The target was the chaperone modulatory protein CbpM from Alphaproteobacteria.

Target sequence: MTDRYTEDQAVAAIARLTRTRITAFVEAEVVTPERSETGYMFRQIDLARMELLCELCEEFGLADDALGVVIGLIDQMHGLRGELRAVLAAIENEPAEVRARIAFALRAARNS

Starting nanobody (VHH), numbered sequentially along the chain: EVQLVESGGGLVQAGGSLRLSCVASGIPLSVLYNAWYRQPPGNERDWVATILLRGTNYADSVKGRFTVSRDNAKNTLYLQMNSLEPEDTATYYCWDFFEEIWGQGTLVTVSS

Computed backbone of the complex, before any changes:
Amino acid sequence: MTDRYTEDQAVAAIARLTRTRITAFVEAEVVTPERSETGYMFRQIDLARMELLCELCEEFGLADDALGVVIGLIDQMHGLRGELRAVLAAIENEPAEVRARIAFALRAARNS
Amino acid sequence: EVQLVESGGGLVQAGGSLRLSCVASGIPLSVLYNAWYRQPPGNERDWVATILLRGTNYADSVKGRFTVSRDNAKNTLYLQMNSLEPEDTATYYCWDFFEEIWGQGTLVTVSS
């Protein structure tokens, strides 16, 4: 299973993506692919971000500065989810009675 | 625990139809971006279809035959596959944008 894609593979997979658009996305720092001897290597999330950016430009008419804001908000969401996963992992390491008290407190907080 | 579970695969004759489902648990599906990929036996994983807020995109090889859809109330992504060909034989995967995870896959075999 491949988790890395070349620039050629990205252009083939994303209908509205061109090499010119890739350069613009990288220069604007809305995607940060790895560099290799033959060019950029993209992760699956990079392909998804570029496909989403193409839709935002083409279908919604968002300008470049608005795209940066949207990507910044998406990055904050990824960060918050990462922090939540770390907290949940720490809770899973606790004894059952501690986990039960936390679950009870969470239900109480949600009901107030 | 965050999981994606694909289902609906099986053996079908050429010209037949199948509908695949991908159910997300532990998270809501993102309305921004959902995608199907497939991995033919002995080959790399290929993009199949994407559903975004407004639009859908399809690989040229499946355009007109496959339809991606989403039911947010059921937290489920669908792939309707019509006019199946032996070349469509693959394990089909869905991918989650925010968690950056794959499901376990569902095998589709198209016999001539």

All structures and outcomes below came from computational prediction, and none was confirmed by experiment.

The first variant combined L53→P in CDR2 with E100→F in CDR3. Benchmarked against the starting design, which served as the reference, it ranked far lower for predicted binding. Binder L53 had packed against target F60, and binder E100 against target I45. Proline restricts the backbone and may have distorted CDR2, but the variant could not be placed reliably on the target, so neither replacement could be singled out.

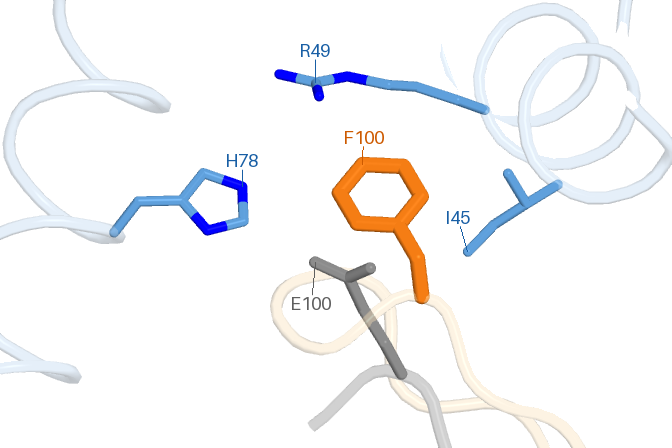
E100→F is shown near target I45, R49 and H78, with the old side chain in gray, the new one in orange and target residues in blue. Here and below, any dashes link polar atoms that lie close in one sampled model; a bond that most other predictions lack is treated as absent in the text.

The next variant carried L52→H and G55→N, both in CDR2. According to the prediction, the pair made the binder worse at holding the target. Binder L52 had rested against target L52 and E55, whereas histidine kept only E55, to which it hydrogen-bonded. Asparagine exchanged the glycine's backbone hydrogen bond to target E55 for side-chain bonds to E55 and E59, and binder R54 lost its bond to the E59 backbone. The new polar contacts apparently did not repay the lost hydrophobic packing and backbone bonds.

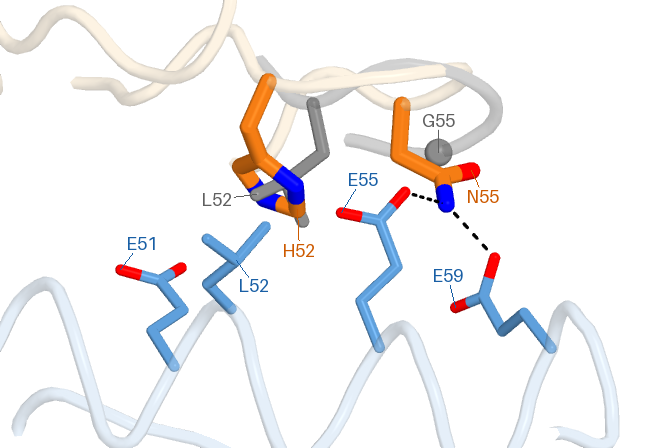
L52→H and G55→N are shown with target E51, L52, E55 and E59.

A variant pairing G55→R with F98→Y in CDR3 was predicted to lose affinity for the target. In the reference, binder F98 lay against target M77, H78 and R81, with its backbone hydrogen-bonded to H78. Arginine might seem a natural partner for target E55 and E59, but it demands much more room than glycine. No dependable pose emerged to show whether this bulk or the tyrosine hydroxyl was responsible.

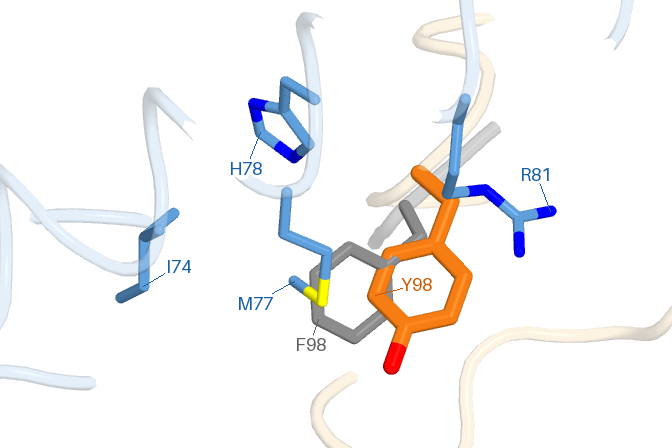
F98→Y is shown with target I74, M77, H78 and R81.

With T50→R and G55→I, both in CDR2, computed binding came out weaker than for the reference. Binder T50 had packed on target E51 and hydrogen-bonded to it. The variant's position on the target was uncertain, although a branched, nonpolar isoleucine was plausibly a poor substitute for a glycine whose backbone bonded to target E55.

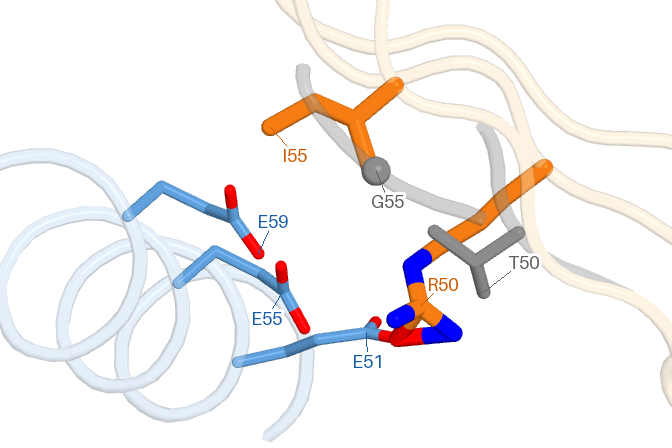
T50→R and G55→I are shown with target E51, E55 and E59.

Taken together, L32→I in CDR1 and F97→W in CDR3 appeared neutral for predicted binding. Isoleucine preserved the leucine's contact with target I74. Tryptophan covered the same helical surface as phenylalanine, target I45, A48, R49 and I74, and also reached target L52, while binder I27 settled against target R81. This largely hydrophobic patch seemed to accept a bigger ring, but the added contact brought no net gain, and the reference was retained.

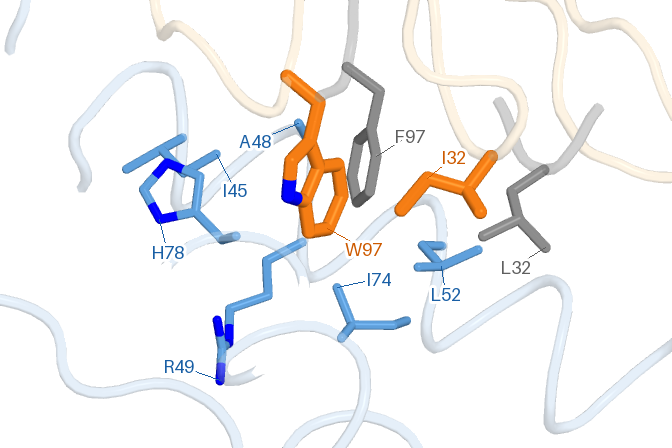
F97→W and L32→I are shown with target I45, A48, R49, L52, I74 and H78.

Compared with the reference, a variant carrying T50→R and the CDR3 replacement E99→F ranked about equally for predicted binding. Arginine formed a salt bridge with target E51 and a hydrogen bond to the backbone of target A13. At position 99, the glutamate's salt bridges to target R81 and R85 gave way to packing and a backbone hydrogen bond with R81. Binder L52, L53 and F97 also picked up contacts, so gains and losses may have cancelled, and the reference stood. Since arginine was tolerated here, G55→I became the likelier cause of the earlier decline with T50→R.

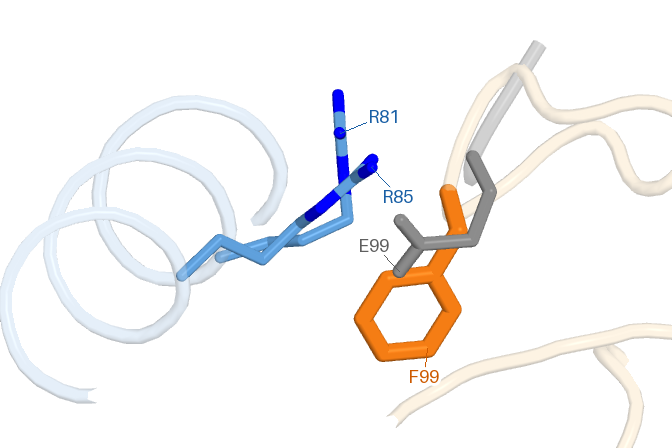
E99→F is shown with target R81 and R85.

G55→R was then combined with F98→M, and the prediction made this binder worse at holding the target. Methionine offered a flexible hydrophobic chain in place of the ring beside target M77, H78 and R81, but the complex was too uncertain for its contacts to be read. G55→R had now accompanied a decline with two different residues at position 98, which cast suspicion on the arginine.

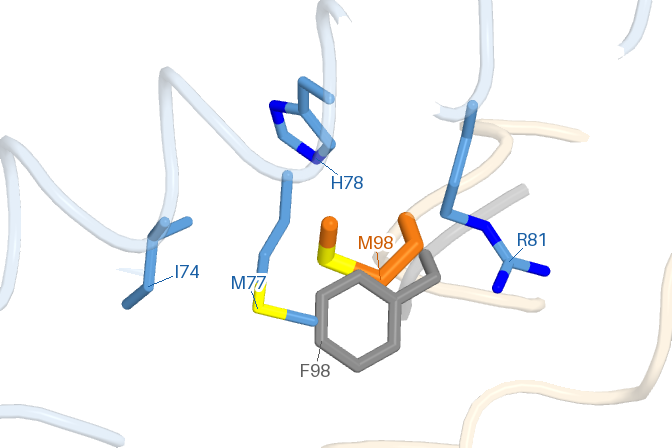
F98→M is shown with target I74, M77, H78 and R81.

The variant with L53→N and the CDR3 replacement W95→L was expected to lose a great deal of affinity. Binder W95 had spread its broad ring over target Q44, I45 and A48, while binder L53 covered target F60. One replacement shrank a hydrophobic side chain and the other made one polar. Either could have weakened the packing, and no credible pose was available to distinguish them.

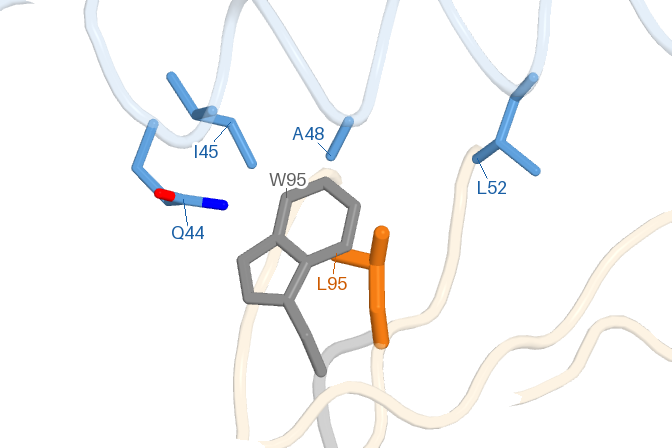
W95→L is shown with target Q44, I45, A48 and L52.

With N57→R in CDR2 and F97→R, modelled binding came out much weaker than for the reference. Binder N57 had hydrogen-bonded to target E51, and a much longer side chain may not have suited that spacing. Arginine at position 97 would have brought a positive charge onto a mostly nonpolar patch bordered by target R49. Both explanations remained inferences, because the variant found no well-defined placement.

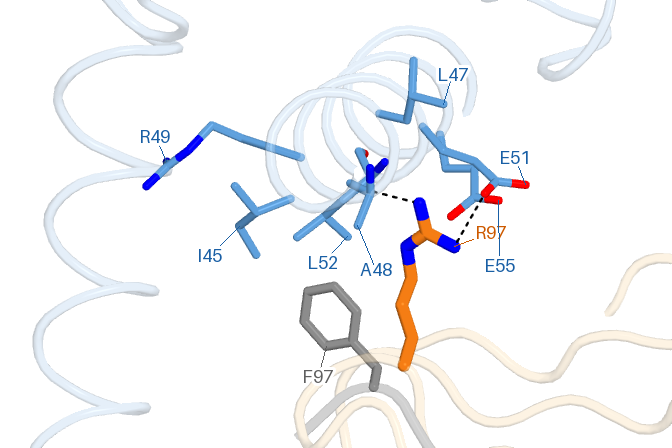
F97→R is shown with target I45, L47, A48, R49, E51, L52 and E55.

As a pair, L53→H and F97→V appeared to disfavor predicted binding strongly, and the pose was again unreliable. Histidine was more polar than the leucine it displaced beside target F60. Valine remained hydrophobic but was probably too short to span target I45, A48, R49 and I74 as phenylalanine had. The result was consistent with a need for a large ring at position 97, although the accompanying change prevented a firm conclusion.

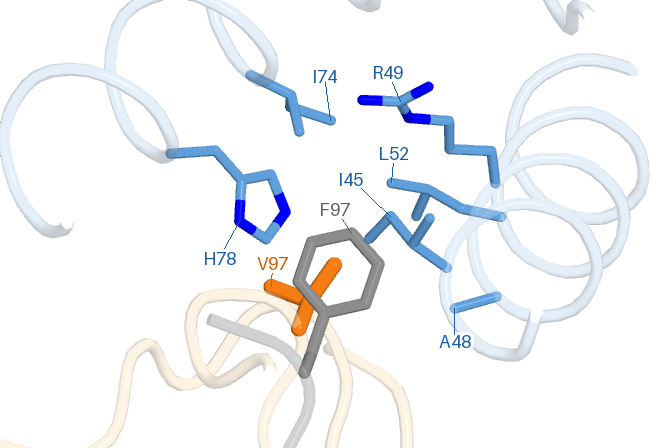
F97→V is shown with target I45, A48, R49, L52, I74 and H78.

Set against the reference, a variant with I27→Q in CDR1 and L52→R ranked far lower for predicted binding. Binder I27 had only grazed target R81, whereas binder L52 had packed on target L52 and E55. No trustworthy complex was obtained. As with histidine earlier, a polar residue at binder position 52 may have sacrificed useful hydrophobic contact, despite the acidic target residues nearby.

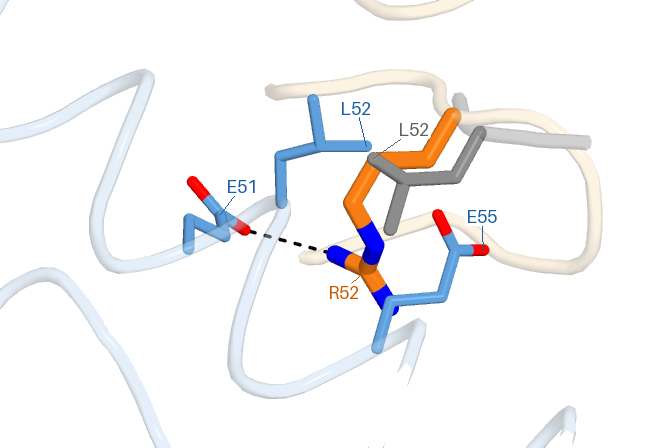
L52→R is shown with target E51, L52 and E55.

According to the prediction, Y33→F in CDR1 together with E100→W left the binder much worse at holding the target. Binder Y33 had packed on target A48 and E51 and hydrogen-bonded to E51, and phenylalanine lacked the hydroxyl for such a bond. Tryptophan meanwhile put a bulky ring where binder E100 had met target I45. The binder had no convincing pose, so the lost hydroxyl and the added bulk both remained possible causes.

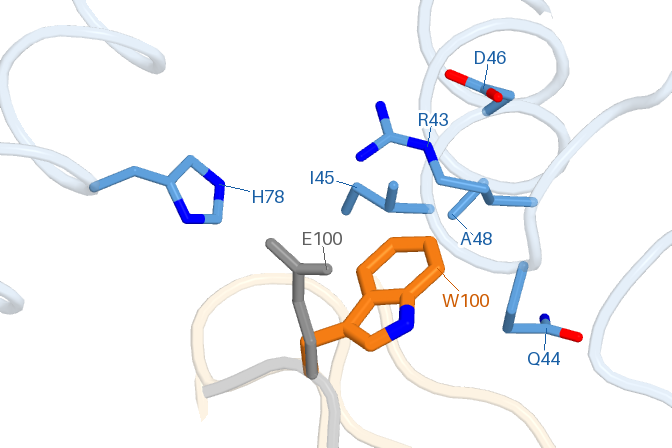
E100→W is shown with target R43, Q44, I45, D46, A48 and H78, with the variant laid onto the reference pose.

A variant combining F97→Y and F98→M was predicted to gain affinity for the target. Tyrosine kept the packing on target I45, A48 and R49, traded I74 for target L52, and added a hydrogen bond to R49. Methionine preserved the phenylalanine's contacts with target M77, H78 and R81, including the backbone bond to H78. Elsewhere, binder I27 met target R85, binder E44 met target M1, and the backbone of binder L53 bonded to target E55. Binder W47 left target A13, and binder T50 lost its hydrogen bond to target E51.

A ring that could both cover the nonpolar patch and bond to the arginine at its edge offered a plausible explanation, though the gain belonged to the pair. Both replacements were carried forward in the new reference.

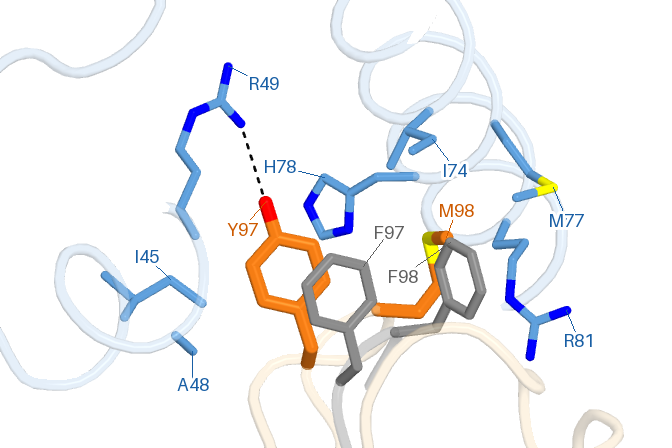
F97→Y and F98→M are shown with target I45, A48, R49, I74, M77, H78 and R81.

With S30→K and L32→F, both in CDR1, computed binding came out weaker than for this reference. Binder S30 had brushed target R81, and lysine made no lasting contact. Phenylalanine kept target I74 and added M77, and binder L53 gained target L52, but binder I27 and E44 lost their contacts with target R85 and M1, respectively. The larger ring may have shifted the binder, or lysine may have been unfavorable near the target's arginines. The contacts did not settle the matter.

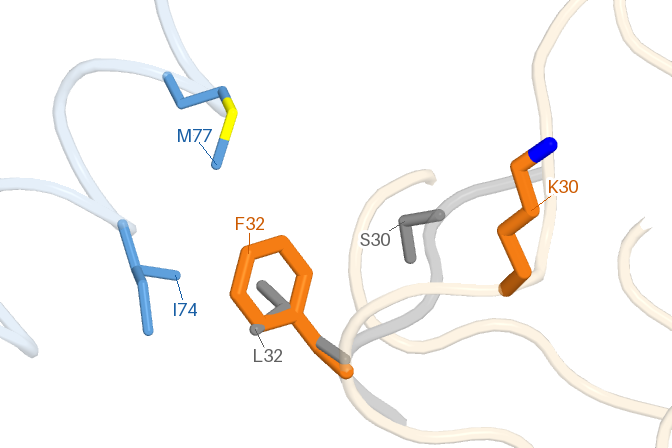
L32→F and S30→K are shown with target I74 and M77.

Taken together, G55→S and E99→D appeared to favor predicted binding strongly. Serine retained the glycine's backbone hydrogen bond to target E55 and added one through its hydroxyl. Aspartate kept the salt bridges to target R81 and R85 and also packed against R85. Binder Y37 gained contact with target M1 and binder R54 with target E59, while binder T50 no longer packed on target E51.

Serine was presumably small enough to add a bond without displacing the backbone, and the shorter acid may have fitted the arginines more snugly. Their separate contributions were unknown, and both entered the new reference.

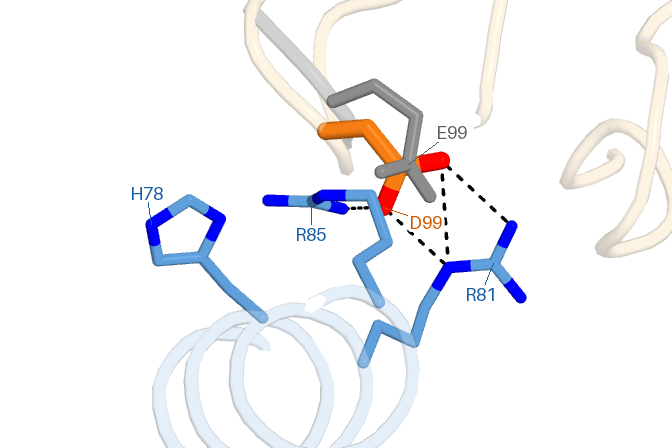
E99→D is shown with target H78, R81 and R85.

Benchmarked against that design, the variant with L32→S and S55→L ranked far lower for predicted binding. In the reference, binder L32 packed on target L52 and I74, a hydrophobic surface that serine could hardly cover. Leucine at position 55 removed the hydroxyl that bonded to target E55 and added nonpolar bulk. Each residue seemed ill matched to its surroundings, but no reliable pose supported a closer reading.

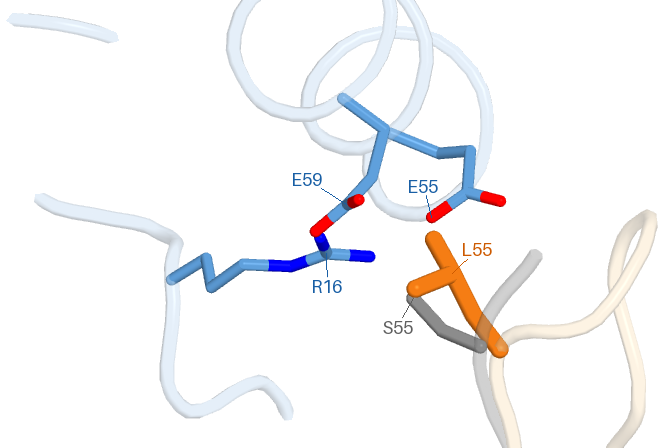
S55→L is shown with target R16, E55 and E59, with the variant laid onto the reference pose.

In the prediction, S55→H with M98→I made the binder worse at holding the target. Histidine hydrogen-bonded to target E55 and E59 but, like asparagine before it, lost the backbone bond to E55. Isoleucine kept target M77 and the backbone bond to H78, yet no longer packed on H78 or R81. Binder Y33 shifted from packing on target E51 toward target L52 and bonded to the A48 backbone, while binder L32 and Y37 lost contacts. The decline may have reflected crowding at position 55, the shorter reach of isoleucine, or both.

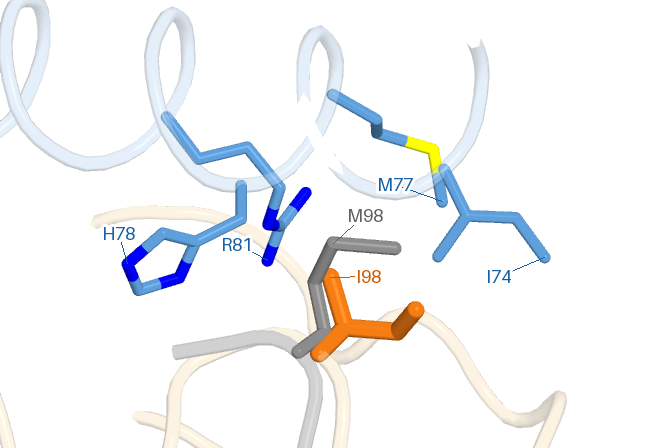
M98→I is shown with target I74, M77, H78 and R81.

The best design overall therefore carried G55→S, F97→Y, F98→M and E99→D. It ranked far above the starting design for predicted binding, with moderate confidence in its modelled interface.

Final sequence: EVQLVESGGGLVQAGGSLRLSCVASGIPLSVLYNAWYRQPPGNERDWVATILLRSTNYADSVKGRFTVSRDNAKNTLYLQMNSLEPEDTATYYCWDYMDEIWGQGTLVTVSS

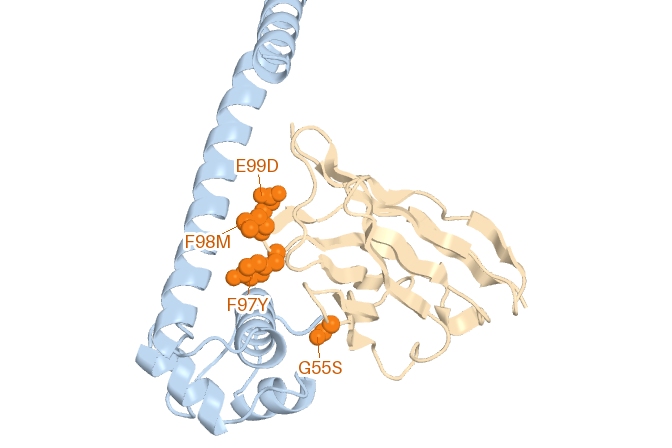
The whole final complex is shown with the target in pale blue, the binder in pale orange and the side chains that differ from the start as orange spheres.

For this target, the predictions favored large aromatic residues at binder positions 95 and 97, over the helix bearing target Q44, I45, A48 and R49, with Y97 also able to bond to R49. Binder position 98 suited methionine or phenylalanine, which reached across target M77, H78 and R81. Aspartate at 99 complemented target R81 and R85, although an acid there did not appear indispensable. Leucines at binder positions 32, 52 and 53 covered target I74, L52 and F60. The acidic stretch of target E51, E55 and E59 was best met by hydrogen bonds from binder Y33, N57, the CDR2 backbone and a small serine at 55.

Because replacements came in pairs, the warnings were less certain for any single position. The predictions disfavored variants with anything larger than serine at binder position 55, polar residues at 32, 52 or 53, proline at 53, a smaller side chain at 95, valine or arginine at 97, or a bulky ring at 100. Adding arginine near the target's glutamates never brought a predicted gain, whereas modest changes that preserved most of the packing and added a well-placed polar contact did.